The target was the bacterial REDY-like protein HapK.

Target sequence: MQTPPNLFILYTLKQGVSPQAFEDWVITTDQPAMRSLARVQSFRTYRAERLLMGEGAPGISYIEAFAIPDLEGFTAEDMAGETVQSIMGAFMGFADAPQFIVVSEIK

Starting minibinder: HRRRRRRELRIDLRFLFFMIVVLFRQFQSLAPALERLRRRLPKAGDDEREPLRKLIDMVEGNMEKIVEQMIKYAEEYVEVAEEFEEEER

Folding the sequences together gives this model.
């Protein structure tokens, strides 16, 4: 049984950022680093491929889903750590105006 | 319910502060790079001038967005901090 995601991050890339360079960083650096943290129970990154209905591109380019049930501990301890600071610094160099959304599953 | 709200506000304050610091460091790293690009522009050859000008415009635009985002987070931080102090009373 897996803990459902409770934090979503929605964003586009900054002007001049290569999607391929970003996705390579996600696979080689972002995901391994964040998944190494005990409080991060799962982390998935999705590329917004297209609108199923409608014209034009989706309003966002990527969606991230984290399962971090102990957000209080994460913000108090992990965010002070070198891993999260390094990853967030790099991430904010790629992402444009990301939204961080805390959610609860409706059951 | 008051205890749950205080915990949520504390989480939000820590995130907001963290994001402001990250953005400030990004701004600091871009400023000297922009200065170097600006000094190169009058010395650029014909084939390099327009690409360099576009790069300068892109860096300037990104720095402006960083400042705008820092201001939004700072305003939100003040609002959340005021609510947090009220919940402690």
């Amino acid at each position: 049984m897996q803990t459902p995601p409770n934090l979503f991050i929605l964003y586009t890339l900054k002007q001049g950022v290569s999607p391929q360079a970003f996705e390579d960083w996600v696979i080689t650096t972002d995901q391994p680093a964040m998944r190494s943290l005990a409080r991060v129970q799962s982390f998935r990154t999705y590329r917004a491929e297209r609108l199923l209905m409608g014209e034009g591109a989706p309003g966002i380019s990527y969606i991230e889903a984290f399962a971090i049930p102990d957000l209080e501990g994460f913000t108090a301890e992990d965010m002070a750590g070198e891993t999260v600071q390094s990853i967030m610094g790099a991430f904010m160099g790629f992402a444009d105006a990301p939204q961080f959304i805390v959610v609860s599953e409706i059951k | 319910h008051r205890r749950r709200r205080r915990r949520e506000l504390r989480i939000d304050l820590r995130f907001l502060f963290f994001m402001i610091v990250v953005l400030f460091r990004q701004f600091q790293s871009l400023a000297p790079a922009l200065e170097r690009l600006r000094r190169r522009l009058p010395k650029a050859g014909d084939d390099e001038r327009e690409p360099l000008r576009k790069l300068i415009d892109m860096v300037e635009g990104n720095m402006e967005k960083i400042v705008e985002q820092m201001i939004k987070y700072a305003e939100e931080y003040v609002e959340v901090a005021e609510e947090f102090e009220e919940e402690e009373r």

All structures and outcomes described here were computed, and none was measured in an experiment.

The first mutant combined Phe15→Tyr and Met58→Ile. Phe15, on the binder's first helix, had rested against target Met79, and Met58, on the second, against target Gln15 and Gly16. The modelled interface deteriorated, so the starting sequence remained the working design. Tyr15 met target Phe100 instead, Ile58 kept only Gln15, and binder Gln69 reached target Ala97. The new contacts may not have made up for those lost, but either mutation could have been responsible.

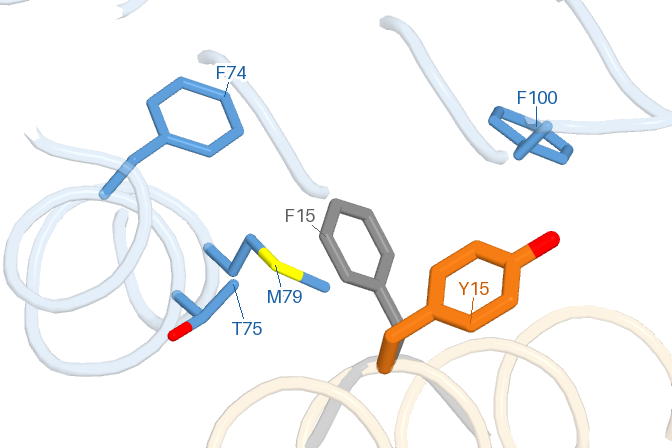
Phe15→Tyr, with the old side chain in gray, the new one in orange, and target Phe74, Thr75, Met79 and Phe100 in blue. These views use one predicted model apiece and draw its polar contacts as dashes; some don't hold up in repeat predictions, and the text doesn't count them.

Tyr73→Trp changed a second-helix residue that only grazed target Pro98. This mutant was more likely to bind, by the model, and became the working design. Trp73 lay against target Met92 and Phe100, suggesting that the larger ring reached hydrophobic surface that tyrosine had not.

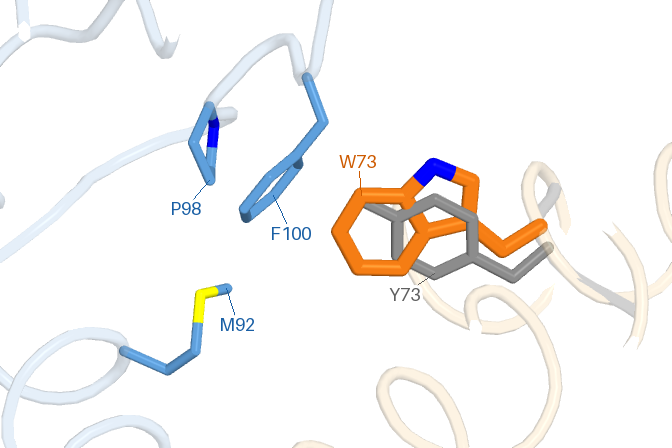
Tyr73→Trp beside target Met92, Pro98 and Phe100.

His1→Ser came with Phe18→Tyr. His1, in the binder's terminal loop, had no lasting target contact, while Phe18 on the first helix touched target Met79, Val84, Gln85 and Met88. The modelled interface improved, and both mutations were kept. Tyr18 sat against target Met79 and Ala80, and its backbone hydrogen-bonded to Gln85. Nearby contacts shifted, with binder Met19 trading target Phe100 for Met79 and binder Val22 trading target Met92 for Gln85. Its location made position 18 the likelier cause, though it was not tested alone.

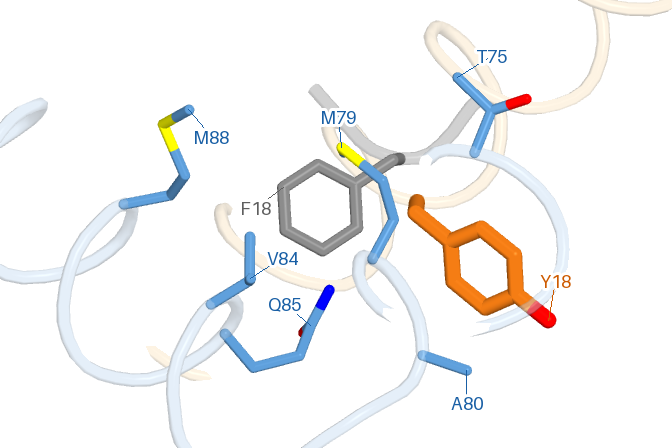
Phe18→Tyr among target Met79, Ala80, Val84, Gln85 and Met88.

Leu23→Ala shortened a first-helix side chain that leaned on target Met92. The modelled interface deteriorated sharply, and leucine stayed. Alanine made no stable contact, and binder Tyr18 lost its hydrogen bond to target Gln85. Gains elsewhere, including a salt bridge from binder Lys65 to target Asp96, did not compensate. Hydrophobic bulk against Met92 probably helped seat this stretch of helix.

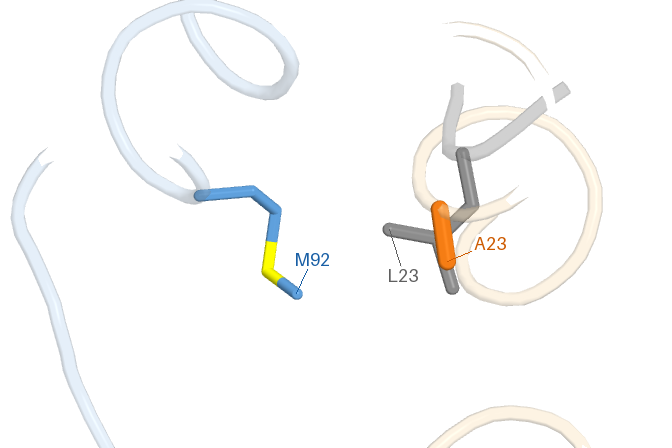
Leu23→Ala next to target Met92.

Phe15→Arg and Gln26→Arg were tried together on the first helix. In the working design, Phe15 touched target Thr75, Met79 and Phe100, and Gln26 hydrogen-bonded to the backbone of target Gly89. By the model, this mutant was far less likely to bind, and it was dropped. It could not be placed reliably on the target, so its contacts were unknown. A charge facing Met79 and Phe100 may have been costly, as may the longer side chain at 26.

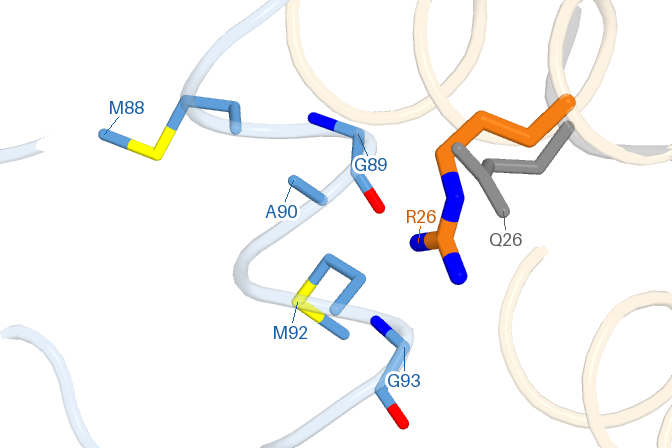
Gln26→Arg near target Gly89, Met92 and Gly93, with the mutant laid onto the working design's pose.

Leu23→Met replaced the binder leucine that touched target Met92. The modelled interface was essentially unchanged, and the working design kept leucine. Methionine still reached Met92, although binder Phe15 lost target Thr75. Together with the alanine result, this suggested that the site needed a nonpolar side chain of sufficient reach but allowed some variation in shape.

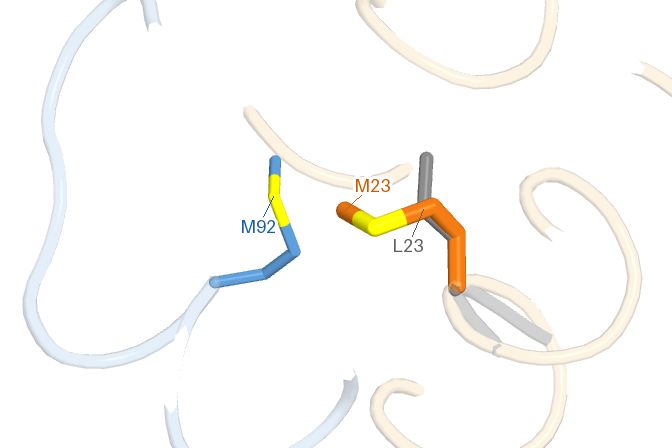
Leu23→Met next to target Met92.

Arg14→His was paired with Tyr18→Ile. Arg14, on the first helix, had lain along target Thr75 and Ala76, and Tyr18 had engaged target Met79, Ala80 and Gln85. A large deterioration of the modelled interface followed, and neither mutation was kept. His14 held both of its partners, whereas Ile18 retained only Met79. That pointed to the loss of the aromatic ring, without clearing the histidine of blame.

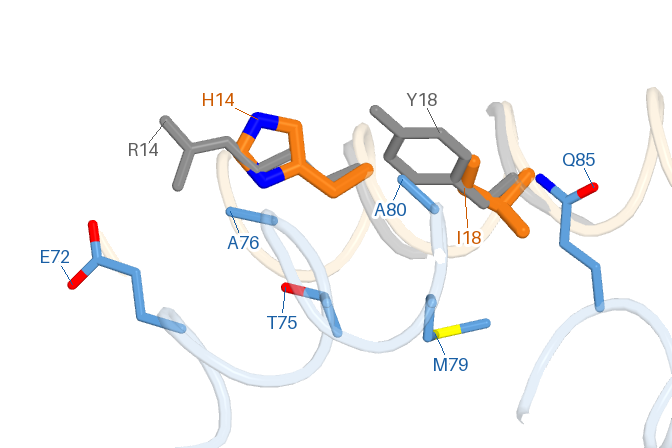
Tyr18→Ile and Arg14→His with target Thr75, Ala76, Met79, Ala80 and Gln85.

Another mutant carried Arg10→Asp and Phe15→Asn. Arg10, early in the first helix, had formed a salt bridge with target Glu72, and Phe15 had touched target Thr75, Met79 and Phe100. Binding became much less likely, by the model, and the pair was discarded. The binder adopted a different pose, with Asp10 making no lasting contact and Asn15 touching target Phe100 and hydrogen-bonding to the backbone of target Pro98. Repulsion between Asp10 and Glu72 was a plausible cause, though the asparagine may have contributed.

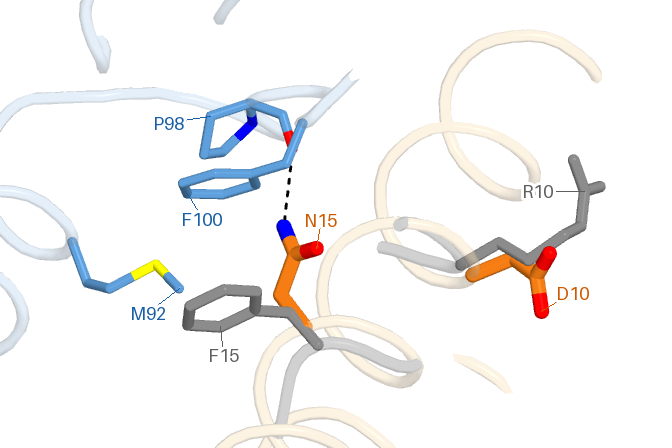
Phe15→Asn and Arg10→Asp with target Met92, Pro98 and Phe100, the old binder laid onto the new pose.

Val21→Pro and Val22→Phe altered neighbours in the first helix. Val21 had only brushed target Gln85, while Val22 sat against Gln85 and Met88. The mutant was about as likely to bind as before, by the model, and was not adopted. Pro21 had no regular partner, and Phe22 extended to target Gly89 and Met92 as well, but binder Tyr18 and Gln26 lost their hydrogen bonds to the target. The extra packing may have been offset by those losses or by proline's strain on the helix.

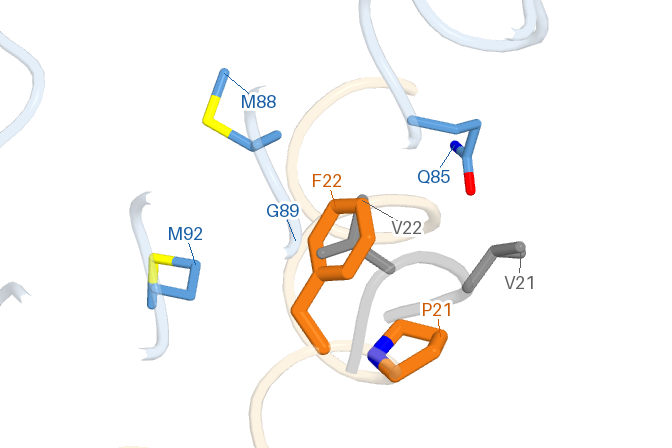
Val22→Phe and Val21→Pro with target Gln85, Met88, Gly89 and Met92.

Arg14→Asn and Gln26→Asp replaced the arginine lying on target Thr75 and Ala76 and the glutamine bonded to the backbone of target Gly89. The modelled interface improved, making this the new working design. Asn14 kept the same partners, and Asp26 touched Gly89 without the hydrogen bond. Binder Phe15 lost target Thr75, while binder Arg25 gained a salt bridge with target Glu82. That bridge may explain the gain, which could not be assigned to either mutation alone.

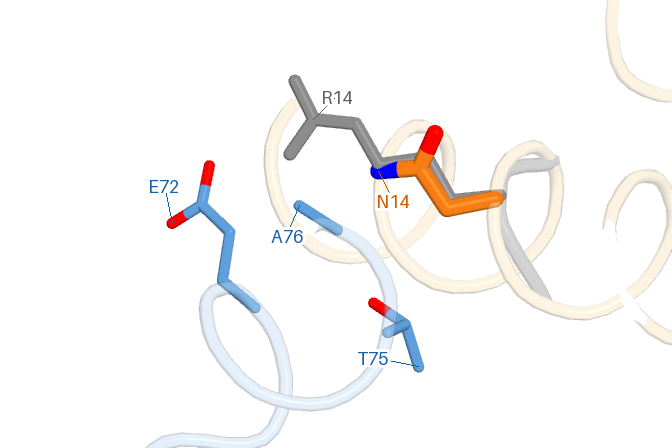
Arg14→Asn beside target Glu72, Thr75 and Ala76.

Ile11→Thr and Arg25→Leu followed, both on the first helix. Ile11 had nestled against target Leu71 and Glu72, and Arg25 had paired with target Glu82. The model rated this mutant far less likely to bind, and it was set aside. No trustworthy placement emerged. The pair made a packing residue more polar and removed a charge partner, and either could have loosened the helix's hold.

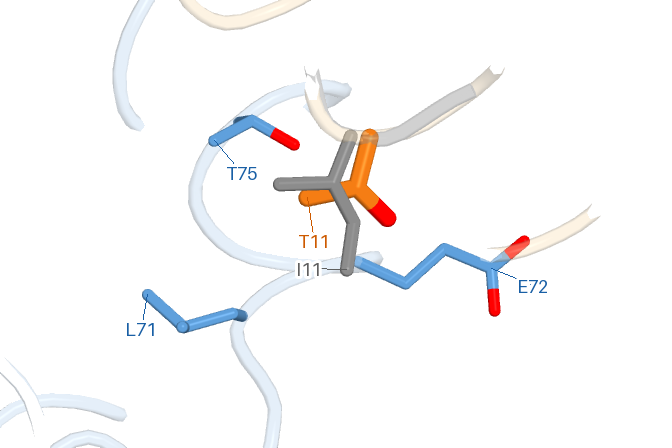
Ile11→Thr near target Leu71, Glu72 and Thr75, with the mutant superimposed on the working design's pose.

Gly61→Tyr put a ring at a second-helix position with no persistent target contact. The modelled interface neither improved nor deteriorated appreciably, so glycine stayed. Tyrosine found no partner either, presumably because the site lay too far from the target.

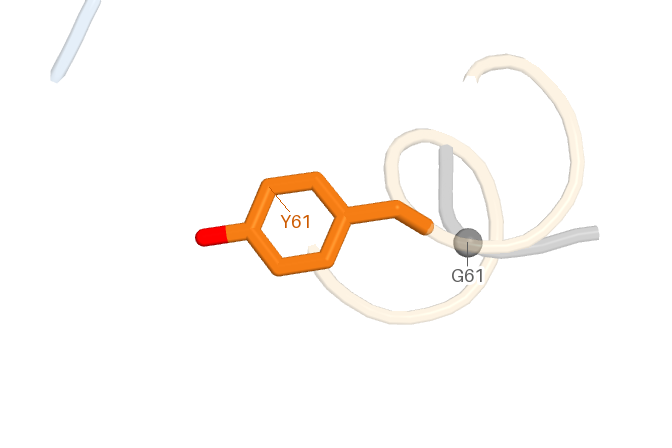
Gly61→Tyr, with no target residue close enough to be drawn.

Ile11→Lys and Leu23→Lys changed the isoleucine against target Leu71 and Glu72 and the leucine against target Met92. The modelled interface deteriorated severely, and the working design stood. The mutant's position on the target was too uncertain to read contacts from. Burying charges against Leu71 and Met92 was probably unfavorable, even with Glu72 nearby, but each lysine's share was unknown.

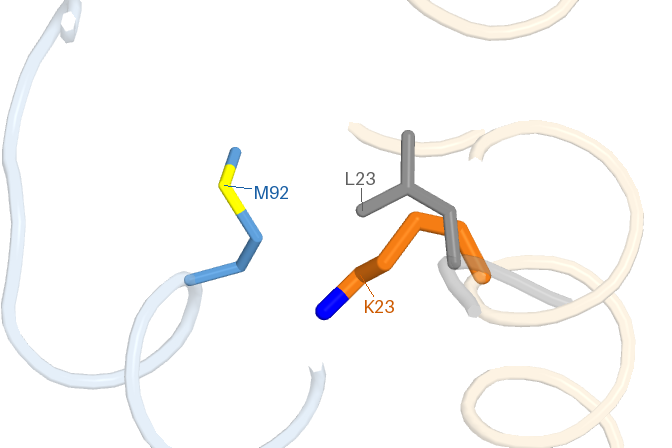
Leu23→Lys near target Met92, with the mutant laid onto the working design's pose.

Leu23→Ile and Asp26→Glu altered the binder residues touching target Met92 and Gly89, respectively. This mutant was less likely to bind, by the model, and was not kept. Ile23 still met Met92, and Glu26 moved from Gly89 to join it. Binder Arg25 exchanged its salt bridge with target Glu82 for a hydrogen bond to target Gln85. A small change of shape at either site may have been enough to disturb that ion pair.

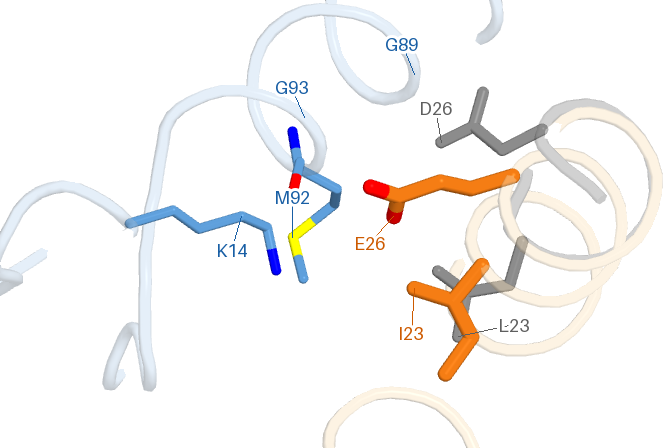
Asp26→Glu and Leu23→Ile with target Lys14, Gly89, Met92 and Gly93.

Phe15→Ala was combined with Ala33→Glu. Phe15 now rested on target Met79 and Phe100, while Ala33, farther along the first helix, had no consistent target contact. Binding was far less likely, by the model, and both mutations were dropped. The mutant had no dependable pose, so contacts could not explain the result.

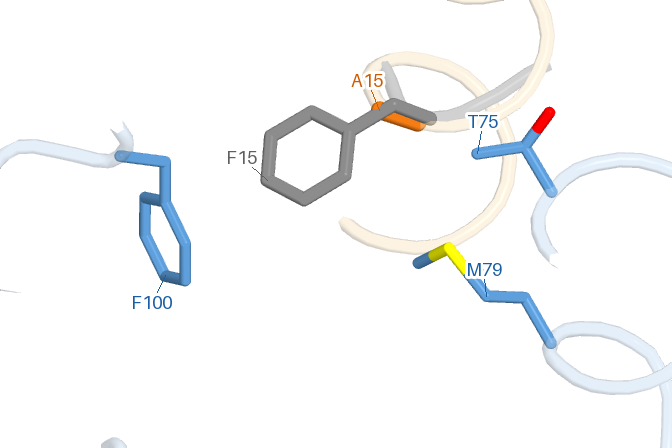
Phe15→Ala near target Thr75, Met79 and Phe100, with the double mutant superimposed on the working design's pose.

Phe15→Ala was then made alone, again removing the ring from target Met79 and Phe100. The modelled interface held about level, and the working design retained phenylalanine. Ala15 still touched Met79, so the ring appeared dispensable. The preceding decline therefore seemed to depend on Ala33→Glu, alone or in combination, for reasons the contacts did not reveal.

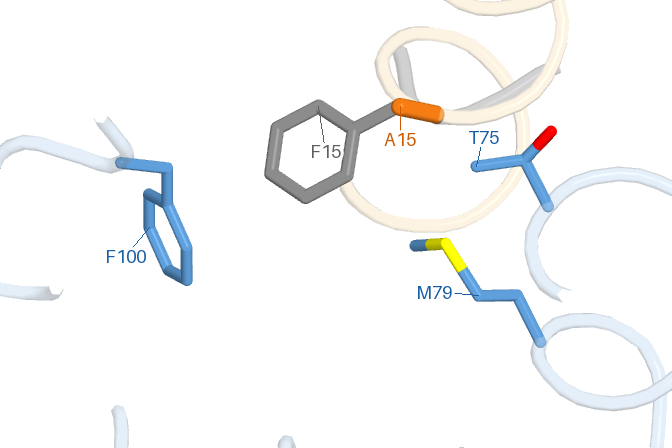
Phe15→Ala beside target Thr75, Met79 and Phe100.

Asn14→Arg and Tyr18→Leu were made together. Asn14 had touched target Thr75 and Ala76, and Tyr18 had covered target Met79 and Ala80 with its backbone bonded to Gln85. The modelled interface deteriorated greatly, and the mutant was rejected. Arg14 kept the same partners, but Leu18 held only Met79, and the bridge from binder Arg25 to target Glu82 disappeared. Because earlier working designs had carried Arg14, and Ile18 had shed the same contacts as Leu18, loss of the aromatic ring was the likelier main cause.

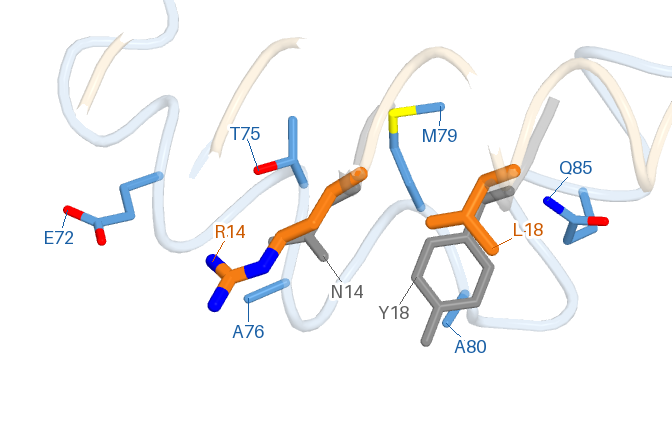
Tyr18→Leu and Asn14→Arg with target Thr75, Ala76, Met79, Ala80 and Gln85.

The best design overall carried His1→Ser, Arg14→Asn, Phe18→Tyr, Gln26→Asp and Tyr73→Trp. By the model, it was far more likely to bind than the starting sequence, and its interface was predicted with confidence.

Final sequence: SRRRRRRELRIDLNFLFYMIVVLFRDFQSLAPALERLRRRLPKAGDDEREPLRKLIDMVEGNMEKIVEQMIKWAEEYVEVAEEFEEEER

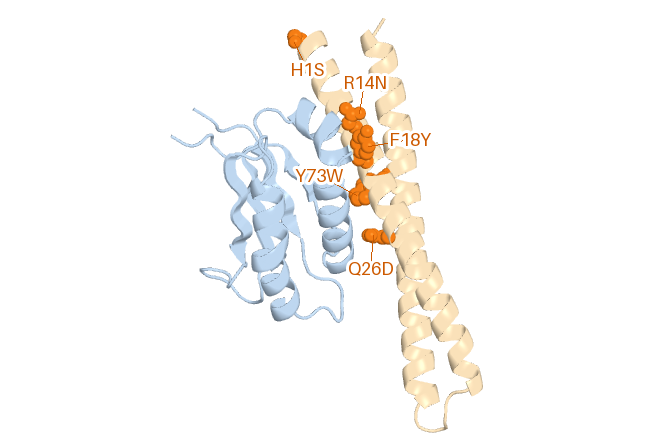
The whole final complex, with the target in pale blue, the binder in pale orange and the side chains that differ from the start as orange spheres.

The predictions favored a binder helix laid along the target's helical surface from Leu71 to Met92, with a largely hydrophobic center. On the binder, that meant an aromatic residue at 18, preferably tyrosine, against target Met79 and Ala80, nonpolar Met19 and Val22 against target Met88, and leucine or methionine at 23 against target Met92. Tryptophan at 73 added cover of Met92 from the second helix. The preferences at 23 and 73 were the best supported, since single mutations showed them.

Around that center, the favored design had binder Ile11 on target Leu71, and binder Arg10 and Arg25 paired with target Glu72 and Glu82. Short polar residues at binder positions 14 and 26 did well as a pair, and position 15 accepted phenylalanine or alanine. The predictions argued against trimming binder position 23 to alanine and showed no benefit from bulk at 61. With less certainty, because the mutations came in pairs, they also disfavored aliphatic residues at 18, polar or charged ones at 11 and 15, lysine or isoleucine at 23, glutamate at 33, and removal of either salt-bridging arginine.